# Editing a minibinder against an ABC-F family protein

The target is an ABC-F family ATP-binding cassette domain-containing protein from Arachidicoccus ginsenosidivorans.

Target sequence, possibly a single domain: MDPHGSYKWQKRATVGELLTTTNRIFELDQDYQIIQNQLSVRQQVDLYKHPSMLSHEVGILLTRFLFTPDDWDKPCATLSGGERMRLALCCLSLQKEAIDILILDEPTNNLDLENLIILTEVIADYKGTILVCSHDSLFLQQIGIDKALLIGEGGKLTPF

Starting binder sequence: MEREEFFERAERIVARIFGTGNNLRPTLRRYLKVDEDGRALLAIRLRVTNLDTGDTDEAVREFELDGPATEEHLKAVARLAFYLKRILKRRAAQ

Folding the sequences together gives this model.
Amino acid sequence: MDPHGSYKWQKRATVGELLTTTNRIFELDQDYQIIQNQLSVRQQVDLYKHPSMLSHEVGILLTRFLFTPDDWDKPCATLSGGERMRLALCCLSLQKEAIDILILDEPTNNLDLENLIILTEVIADYKGTILVCSHDSLFLQQIGIDKALLIGEGGKLTPF
Amino acid sequence: MEREEFFERAERIVARIFGTGNNLRPTLRRYLKVDEDGRALLAIRLRVTNLDTGDTDEAVREFELDGPATEEHLKAVARLAFYLKRILKRRAAQ
């Protein structure tokens, strides 16, 4: 932790740096790197659930994110891209009160219908700061994004 | 998919989006129209009523009838539903 209370985003950005007074950051990148491939689906959720959450509540949550009981012991390495996204969204849903900044990198790109619905529902309930890179203007409107920056030549940011 | 199957799936999607935590009732309707170039369009009208206040709003999405319905058409319906849900929830909170 930087002793001056500033934190850098740990993932390398294409251009620029993110400086913030918090390290409570959740990132949904296109590879869903928060998912640990050696863990089972259930073990991945256990990393993010509140300790007071009961086992049957975890099962209900997994079912809502379309993971059947047969899926719960599957290694995350075997998940499809769509399944990885749903699992990442499940983890996000468990952490929404603990996150100050949510980072979304082209979250609707190549997204199937089911994951679009799940993504939008999860994001609609999140009340913190959202940093999003997206070409999907309808999605941005749906989640209430109120400021836009255009990335120009050389990575310059201008109001849009 | 065929138009009848599309509409049935669209109704299920809308019911899912509105089915939790609110008193908003959606009604989905379909109709055909012809644009100024003579092309046939399928119009999907979503009307949402707040059962507590009577507040009602609606929106329409139009699709060209130049082939079978696709998942992209269903996504458009889902986006329309989320849009109206957000607007009416905001108005109820004012």
């Amino acid at each position: 932790m930087d002793p001056h209370g500033s934190y850098k985003w740990q993932k390398r950005a294409t251009v620029g740096e993110l400086l913030t007074t918090t390290n409570r950051i959740f990132e949904l990148d296109q590879d869903y790197q928060i998912i640990q491939n050696q863990l089972s689906v259930r073990q991945q959720v256990d990393l993010y659930k509140h300790p007071s959450m009961l086992s049957h509540e975890v099962g209900i949550l997994l079912t809502r994110f379309l993971f059947t009981p047969d899926d719960w012991d599957k290694p995350c390495a075997t998940l499809s891209g769509g399944e990885r996204m749903r699992l990442a969204l499940c983890c996000l849903s468990l952490q929404k009160e603990a996150i100050d900044i949510l980072i979304l990198d082209e979250p609707t790109n190549n997204l199937d219908l089911e994951n679009l619905i799940i993504l939008t529902e999860v994001i609609a309930d999140y009340k913190g700061t959202i940093l999003v890179c997206s070409h999907d203007s309808l999605f941005l409107q749906q989640i209430g994004i109120d400021k836009a920056l255009l990335i120009g030549e050389g990575g310059k940011l201008t109001p849009f | 998919m065929e138009r009848e199957e599309f509409f049935e799936r669209a109704e299920r999607i809308v019911a899912r989006i509105f089915g939790t935590g609110n008193n908003l009732r959606p009604t989905l309707r379909r109709y055909l129209k012809v644009d100024e170039d003579g092309r046939a369009l399928l119009a999907i009208r979503l009307r949402v009523t707040n059962l507590d206040t009577g507040d009602t709003d609606e929106a329409v999405r139009e699709f060209e009838l130049d082939g079978p319905a696709t998942e992209e058409h269903l996504k458009a319906v889902a986006r329309l539903a989320f849009y109206l849900k957000r607007i009416l929830k905001r108005r109820a909170a004012q």

All structures and binding outcomes here are predicted by a computer model, and none is measured.

1. The first mutant makes the edit Lys75→Arg in helix 2 of the starting binder, our initial baseline. Lys75 hydrogen-bonds to the backbone of target Leu111 and lies against Asp112, Leu113 and Leu116. The edit is predicted to be tolerated, without gain, and is not kept. Arginine retains the hydrogen bond and the Leu113 contact but leaves the other two residues. Binder Arg16 meanwhile trades its salt bridge with target Glu114 for a hydrogen bond to the backbone of target Arg64, so gains and losses may cancel.

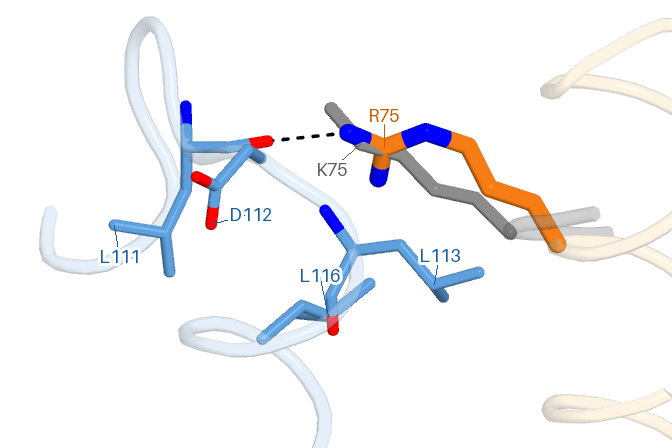
Lys75→Arg, with the old side chain in gray, the new one in orange, and target Leu111, Asp112, Leu113 and Leu116 in blue. Here and below, any dashes link polar atoms that lie close in one sampled model; the text counts only contacts that most of the models share.

2. Ile13→Phe changes a helix 1 residue that rests on target Leu113. The edit is predicted to be severely damaging and is discarded. The model cannot place this mutant reliably, so contacts offer no explanation. The ring may be hard to accommodate as this baseline sits on the target.

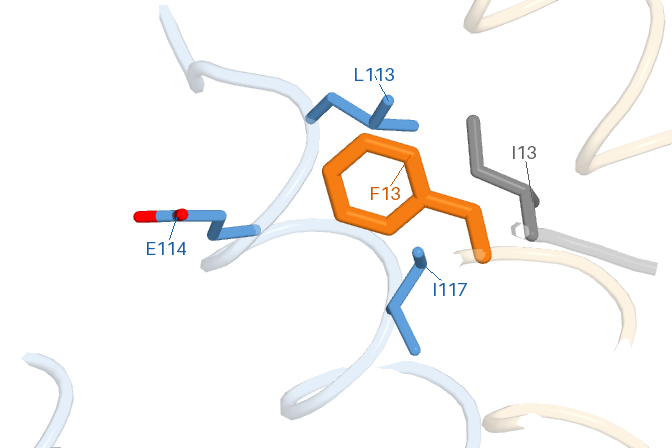
Ile13→Phe beside target Leu113, Glu114 and Ile117.

3. Ile13→Met puts a flexible, unbranched side chain at the same contact with target Leu113. The mutant underperforms in silico, and isoleucine stays. Again no dependable bound arrangement emerges. Since methionine is also nonpolar, shape seems to matter here as well as hydrophobicity.

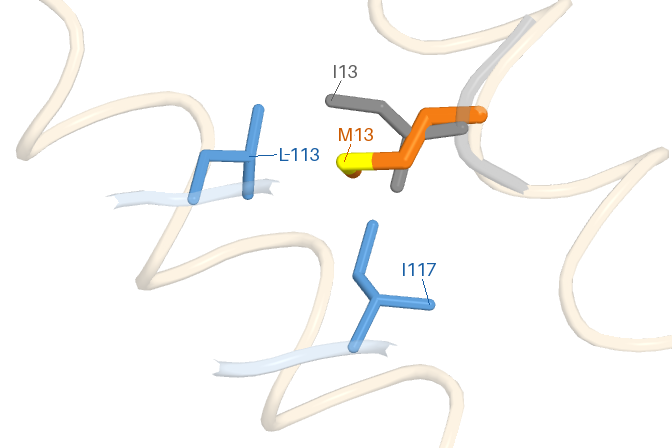
Ile13→Met with target Leu113 and Ile117.

4. Phe82→Ala removes a helix 2 ring that lies across target Ile117, Thr120, Glu121 and Gln142. This is expected to reduce affinity, so the baseline stands. The mutant's position on the target is uncertain, but a methyl group probably cannot cover the surface that the ring buries.

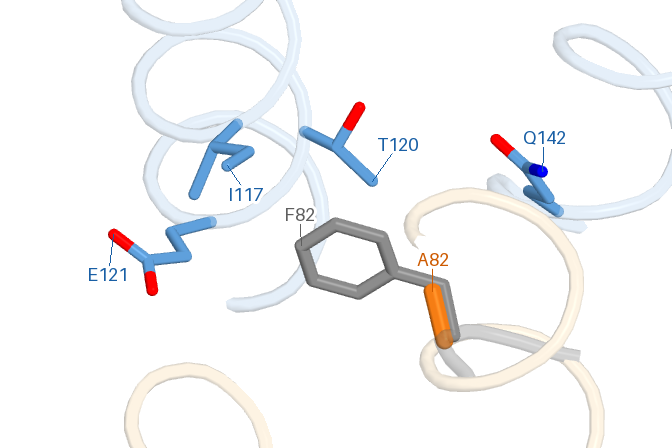
Phe82→Ala laid onto the baseline's pose, with target Ile117, Thr120, Glu121 and Gln142.

5. This mutant combines Arg16→Tyr in helix 1 with Arg79→Ser in helix 2. Arg16 forms a salt bridge with target Glu114 and touches Ile117, while Arg79 pairs with target Asp136 and contacts Leu116, Leu138 and Gln142. Together the edits are predicted to improve binding, and the mutant becomes the baseline. Tyr16 hydrogen-bonds with target Arg64 and lies against it, Ile117, Ile118 and Glu121, whereas Ser79 only grazes target Leu138 and Gln142. The binder shifts: its Ile17 and Ala78 reach target Ile117, its Lys85 pairs with target Glu121, and its Ile13 and Glu71 draw back from target Leu113. The new packing plausibly outweighs the lost salt bridges, though neither edit can be credited alone.

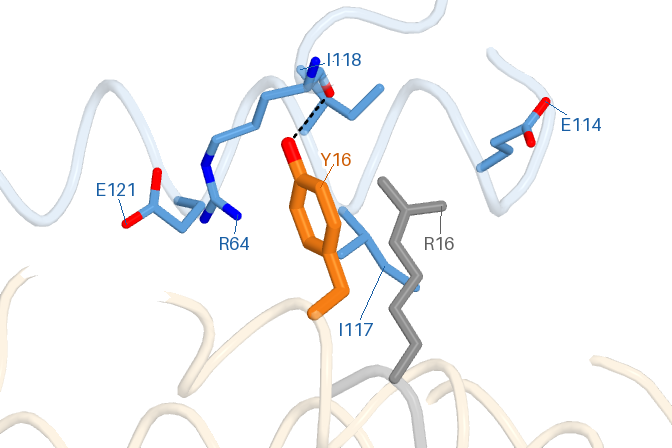
Arg16→Tyr with target Arg64, Glu114, Ile117, Ile118 and Glu121.

6. Glu71→Ile replaces a helix 2 residue that now only brushes target Leu113. The edit is computed to be unfavorable and is dropped. Isoleucine makes equally scant contact, so it may exchange a well-hydrated charge for exposed nonpolar surface. Binder Lys89 also moves away from the like charge of target Lys127, which does not explain the decline.

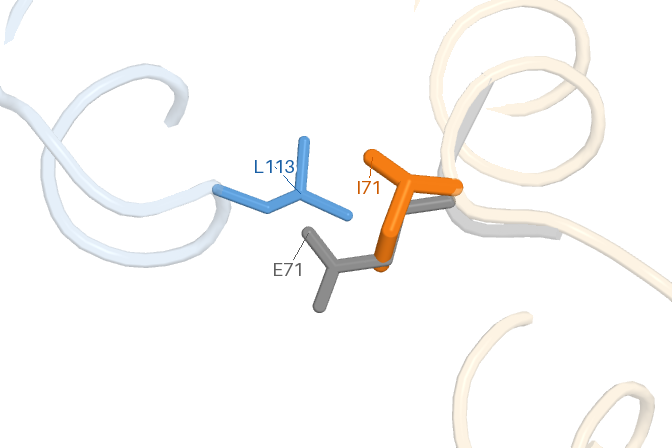
Glu71→Ile near target Leu113.

7. Phe82→Leu substitutes an aliphatic side chain for the ring, which in this baseline contacts target Thr120, Glu121 and Gln142. The edit is predicted to impair binding and is not adopted. No trustworthy complex is obtained, but the result suggests that hydrophobicity cannot replace the ring's broad, flat face.

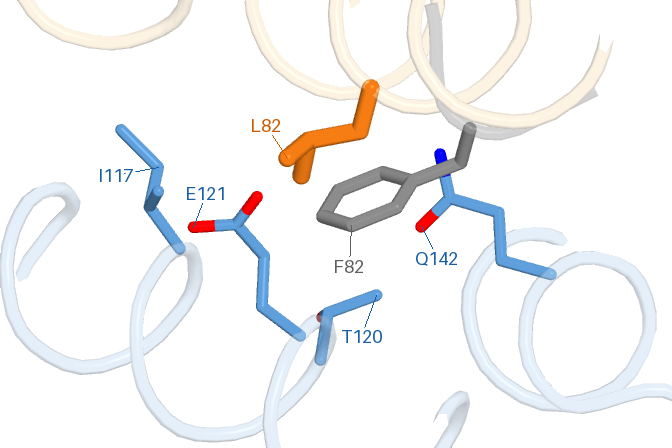
Phe82→Leu with target Ile117, Thr120, Glu121 and Gln142.

8. Phe82→His offers a smaller, polar ring to the same patch of target Thr120, Glu121 and Gln142. The mutant underperforms by a wide margin in silico, and phenylalanine remains. Its docking is too uncertain to interpret. One possibility is that histidine both covers less surface and pays to withdraw its nitrogens from water.

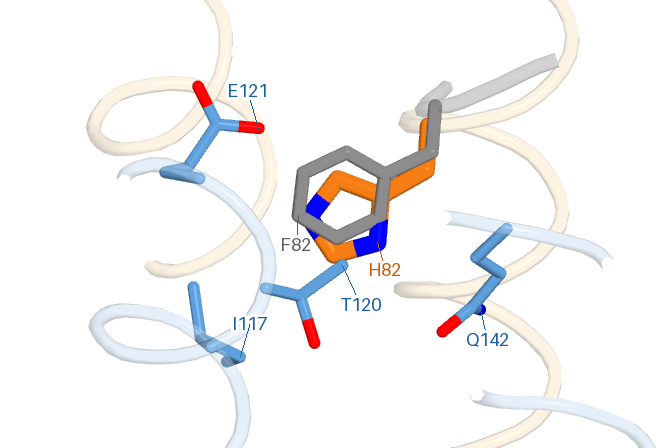
Phe82→His with target Ile117, Thr120, Glu121 and Gln142.

9. Gln94→Leu alters the binder's C-terminal residue, which has no persistent contact with the target. The edit is computed to be neutral and is left out. Leucine finds no steady partner either, which probably explains the indifference.

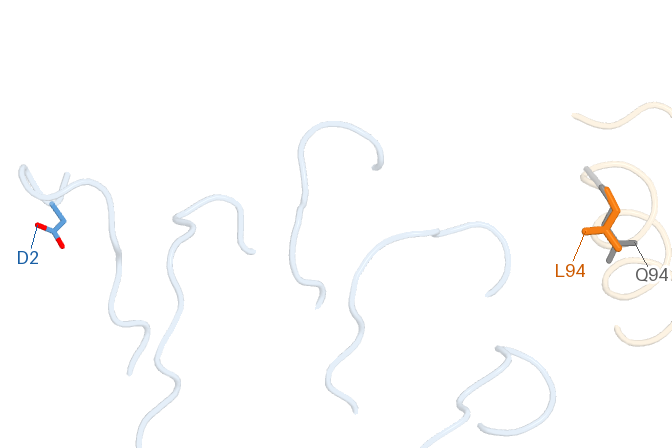
Gln94→Leu, shown with target Asp2.

10. Ile13→Phe is now made in the baseline carrying Tyr16 and Ser79, where Ile13 touches target Ile117. Here it is predicted to be advantageous, and it is kept. The ring spans target Leu113, Glu114 and Ile117, and binder Arg9 gains a salt bridge to target Glu114, although binder Tyr16 gives up its contact with Ile117. The shift seen in mutant 5 may have made room for the ring. As comparison with mutant 2 shows, an edit's effect depends on the sequence around it.

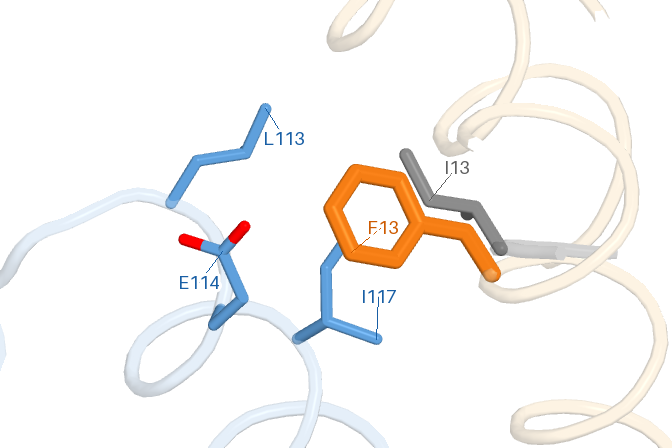
Ile13→Phe with target Leu113, Glu114 and Ile117.

11. Lys75→Arg is made in this new baseline, where the lysine lies against target Leu113 and Leu138. The edit is expected to enhance affinity and is carried forward. Arginine keeps both contacts and adds target Leu116 and a salt bridge with Asp136. Binder Arg79 already paired with that aspartate in the starting design, which may be why the same edit brings no gain in mutant 1.

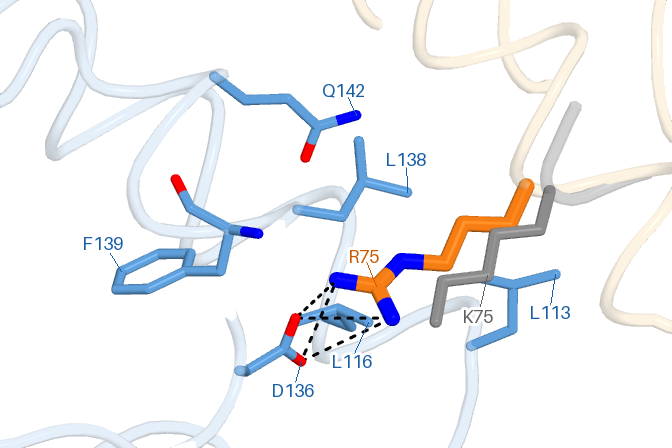
Lys75→Arg among target Leu113, Leu116, Asp136, Leu138, Phe139 and Gln142.

12. Phe82→Met places a flexible chain where the ring meets target Ile117, Thr120, Glu121 and Gln142. The edit is predicted to be damaging and is rejected. Methionine reaches the first three but not Gln142. Among other rearrangements, binder Lys89 loses a salt bridge with target Asp125, and binder Lys85 approaches the like charge of target Arg64. The rigid ring may therefore help to position helix 2.

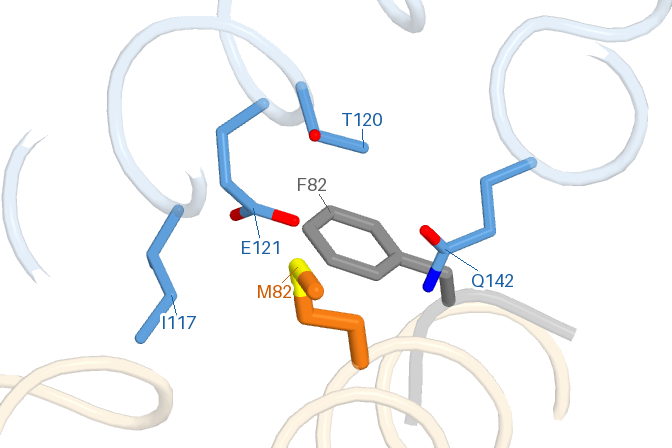
Phe82→Met with target Ile117, Thr120, Glu121 and Gln142.

13. Gly19→Ala adds a methyl group to a binder loop residue that skims target Arg64. Predicted binding is essentially unchanged, and glycine is retained. Alanine's contact is just as marginal, and a new hydrogen bond from binder Thr20 to target Glu121 apparently adds little.

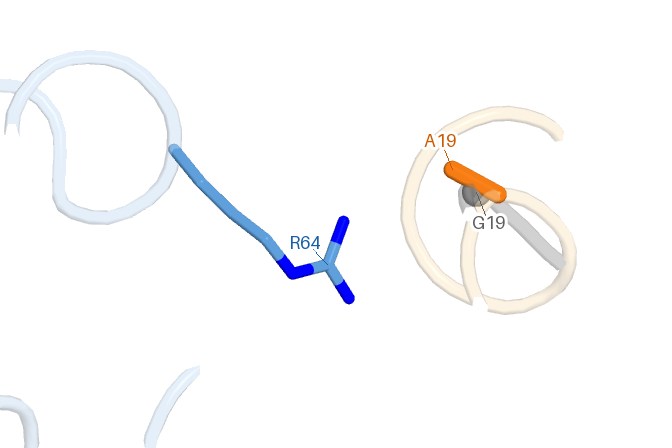
Gly19→Ala near target Arg64.

14. Arg61→Glu reverses a charge on the binder's strand 3, at a position with no stable target contact. The reversal is predicted to be tolerated but no better, so the baseline holds. Glutamate likewise stays clear of the target, presumably too far away for its charge to matter.

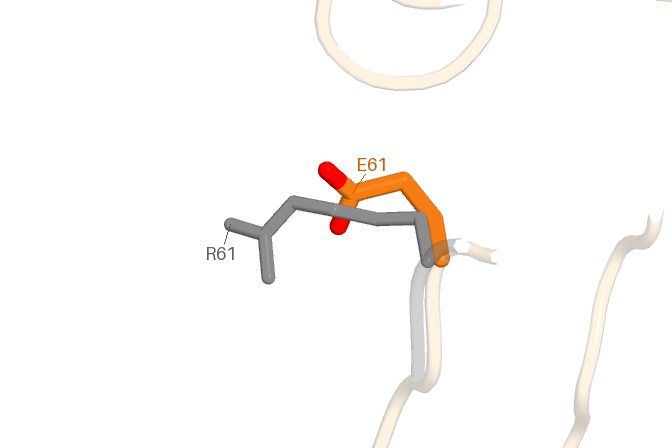
Arg61→Glu, with no target residue close enough to draw.

15. Leu32→Arg introduces a charge on the binder's strand 1, where leucine makes no lasting target contact. The mutant outperforms the baseline in silico and replaces it. Arginine does not engage the target either, so the contacts leave this gain unexplained.

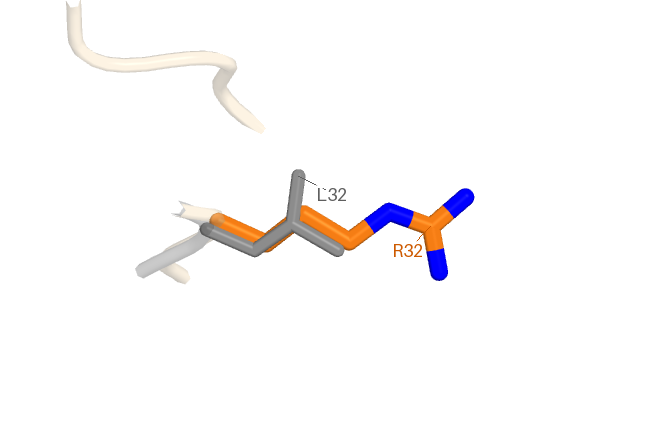
Leu32→Arg, with no target residue close enough to draw.

Mutant 15 is the best design overall and is predicted to bind far better than the start, with a confidently modelled interface. It carries Ile13→Phe, Arg16→Tyr, Leu32→Arg, Lys75→Arg and Arg79→Ser.

Final binder sequence: MEREEFFERAERFVAYIFGTGNNLRPTLRRYRKVDEDGRALLAIRLRVTNLDTGDTDEAVREFELDGPATEEHLRAVASLAFYLKRILKRRAAQ

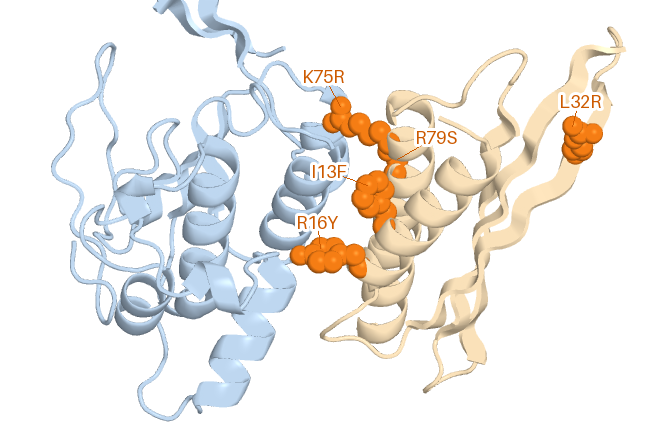
The final complex, with the target in pale blue, the binder in pale orange and the side chains that differ from the start as orange spheres.

The predictions favor a binder that covers the target's helical surface from Leu113 to Glu121 with aromatic and other nonpolar side chains. Binder position 82 calls for phenylalanine, which reaches from target Ile117 to Gln142. Binder Tyr16, introduced together with the small Ser79, engages target Arg64, Ile118 and Glu121. With that pair present, binder Phe13 is favored over target Leu113 and Ile117, which binder Leu74 and Ile17 also touch, respectively.

Around this core, the predictions favor positive side chains facing the target's acids: binder Arg9, Arg75, Lys85 and Lys89 pair with target Glu114, Asp136, Glu121 and Asp125, respectively, although only Arg75 is tested directly. Binder Arg32 is also preferred, for no evident reason. The binder edits to avoid are alanine, leucine, methionine and especially histidine at position 82, isoleucine at 71, and phenylalanine or methionine at 13 while Arg16 and Arg79 remain.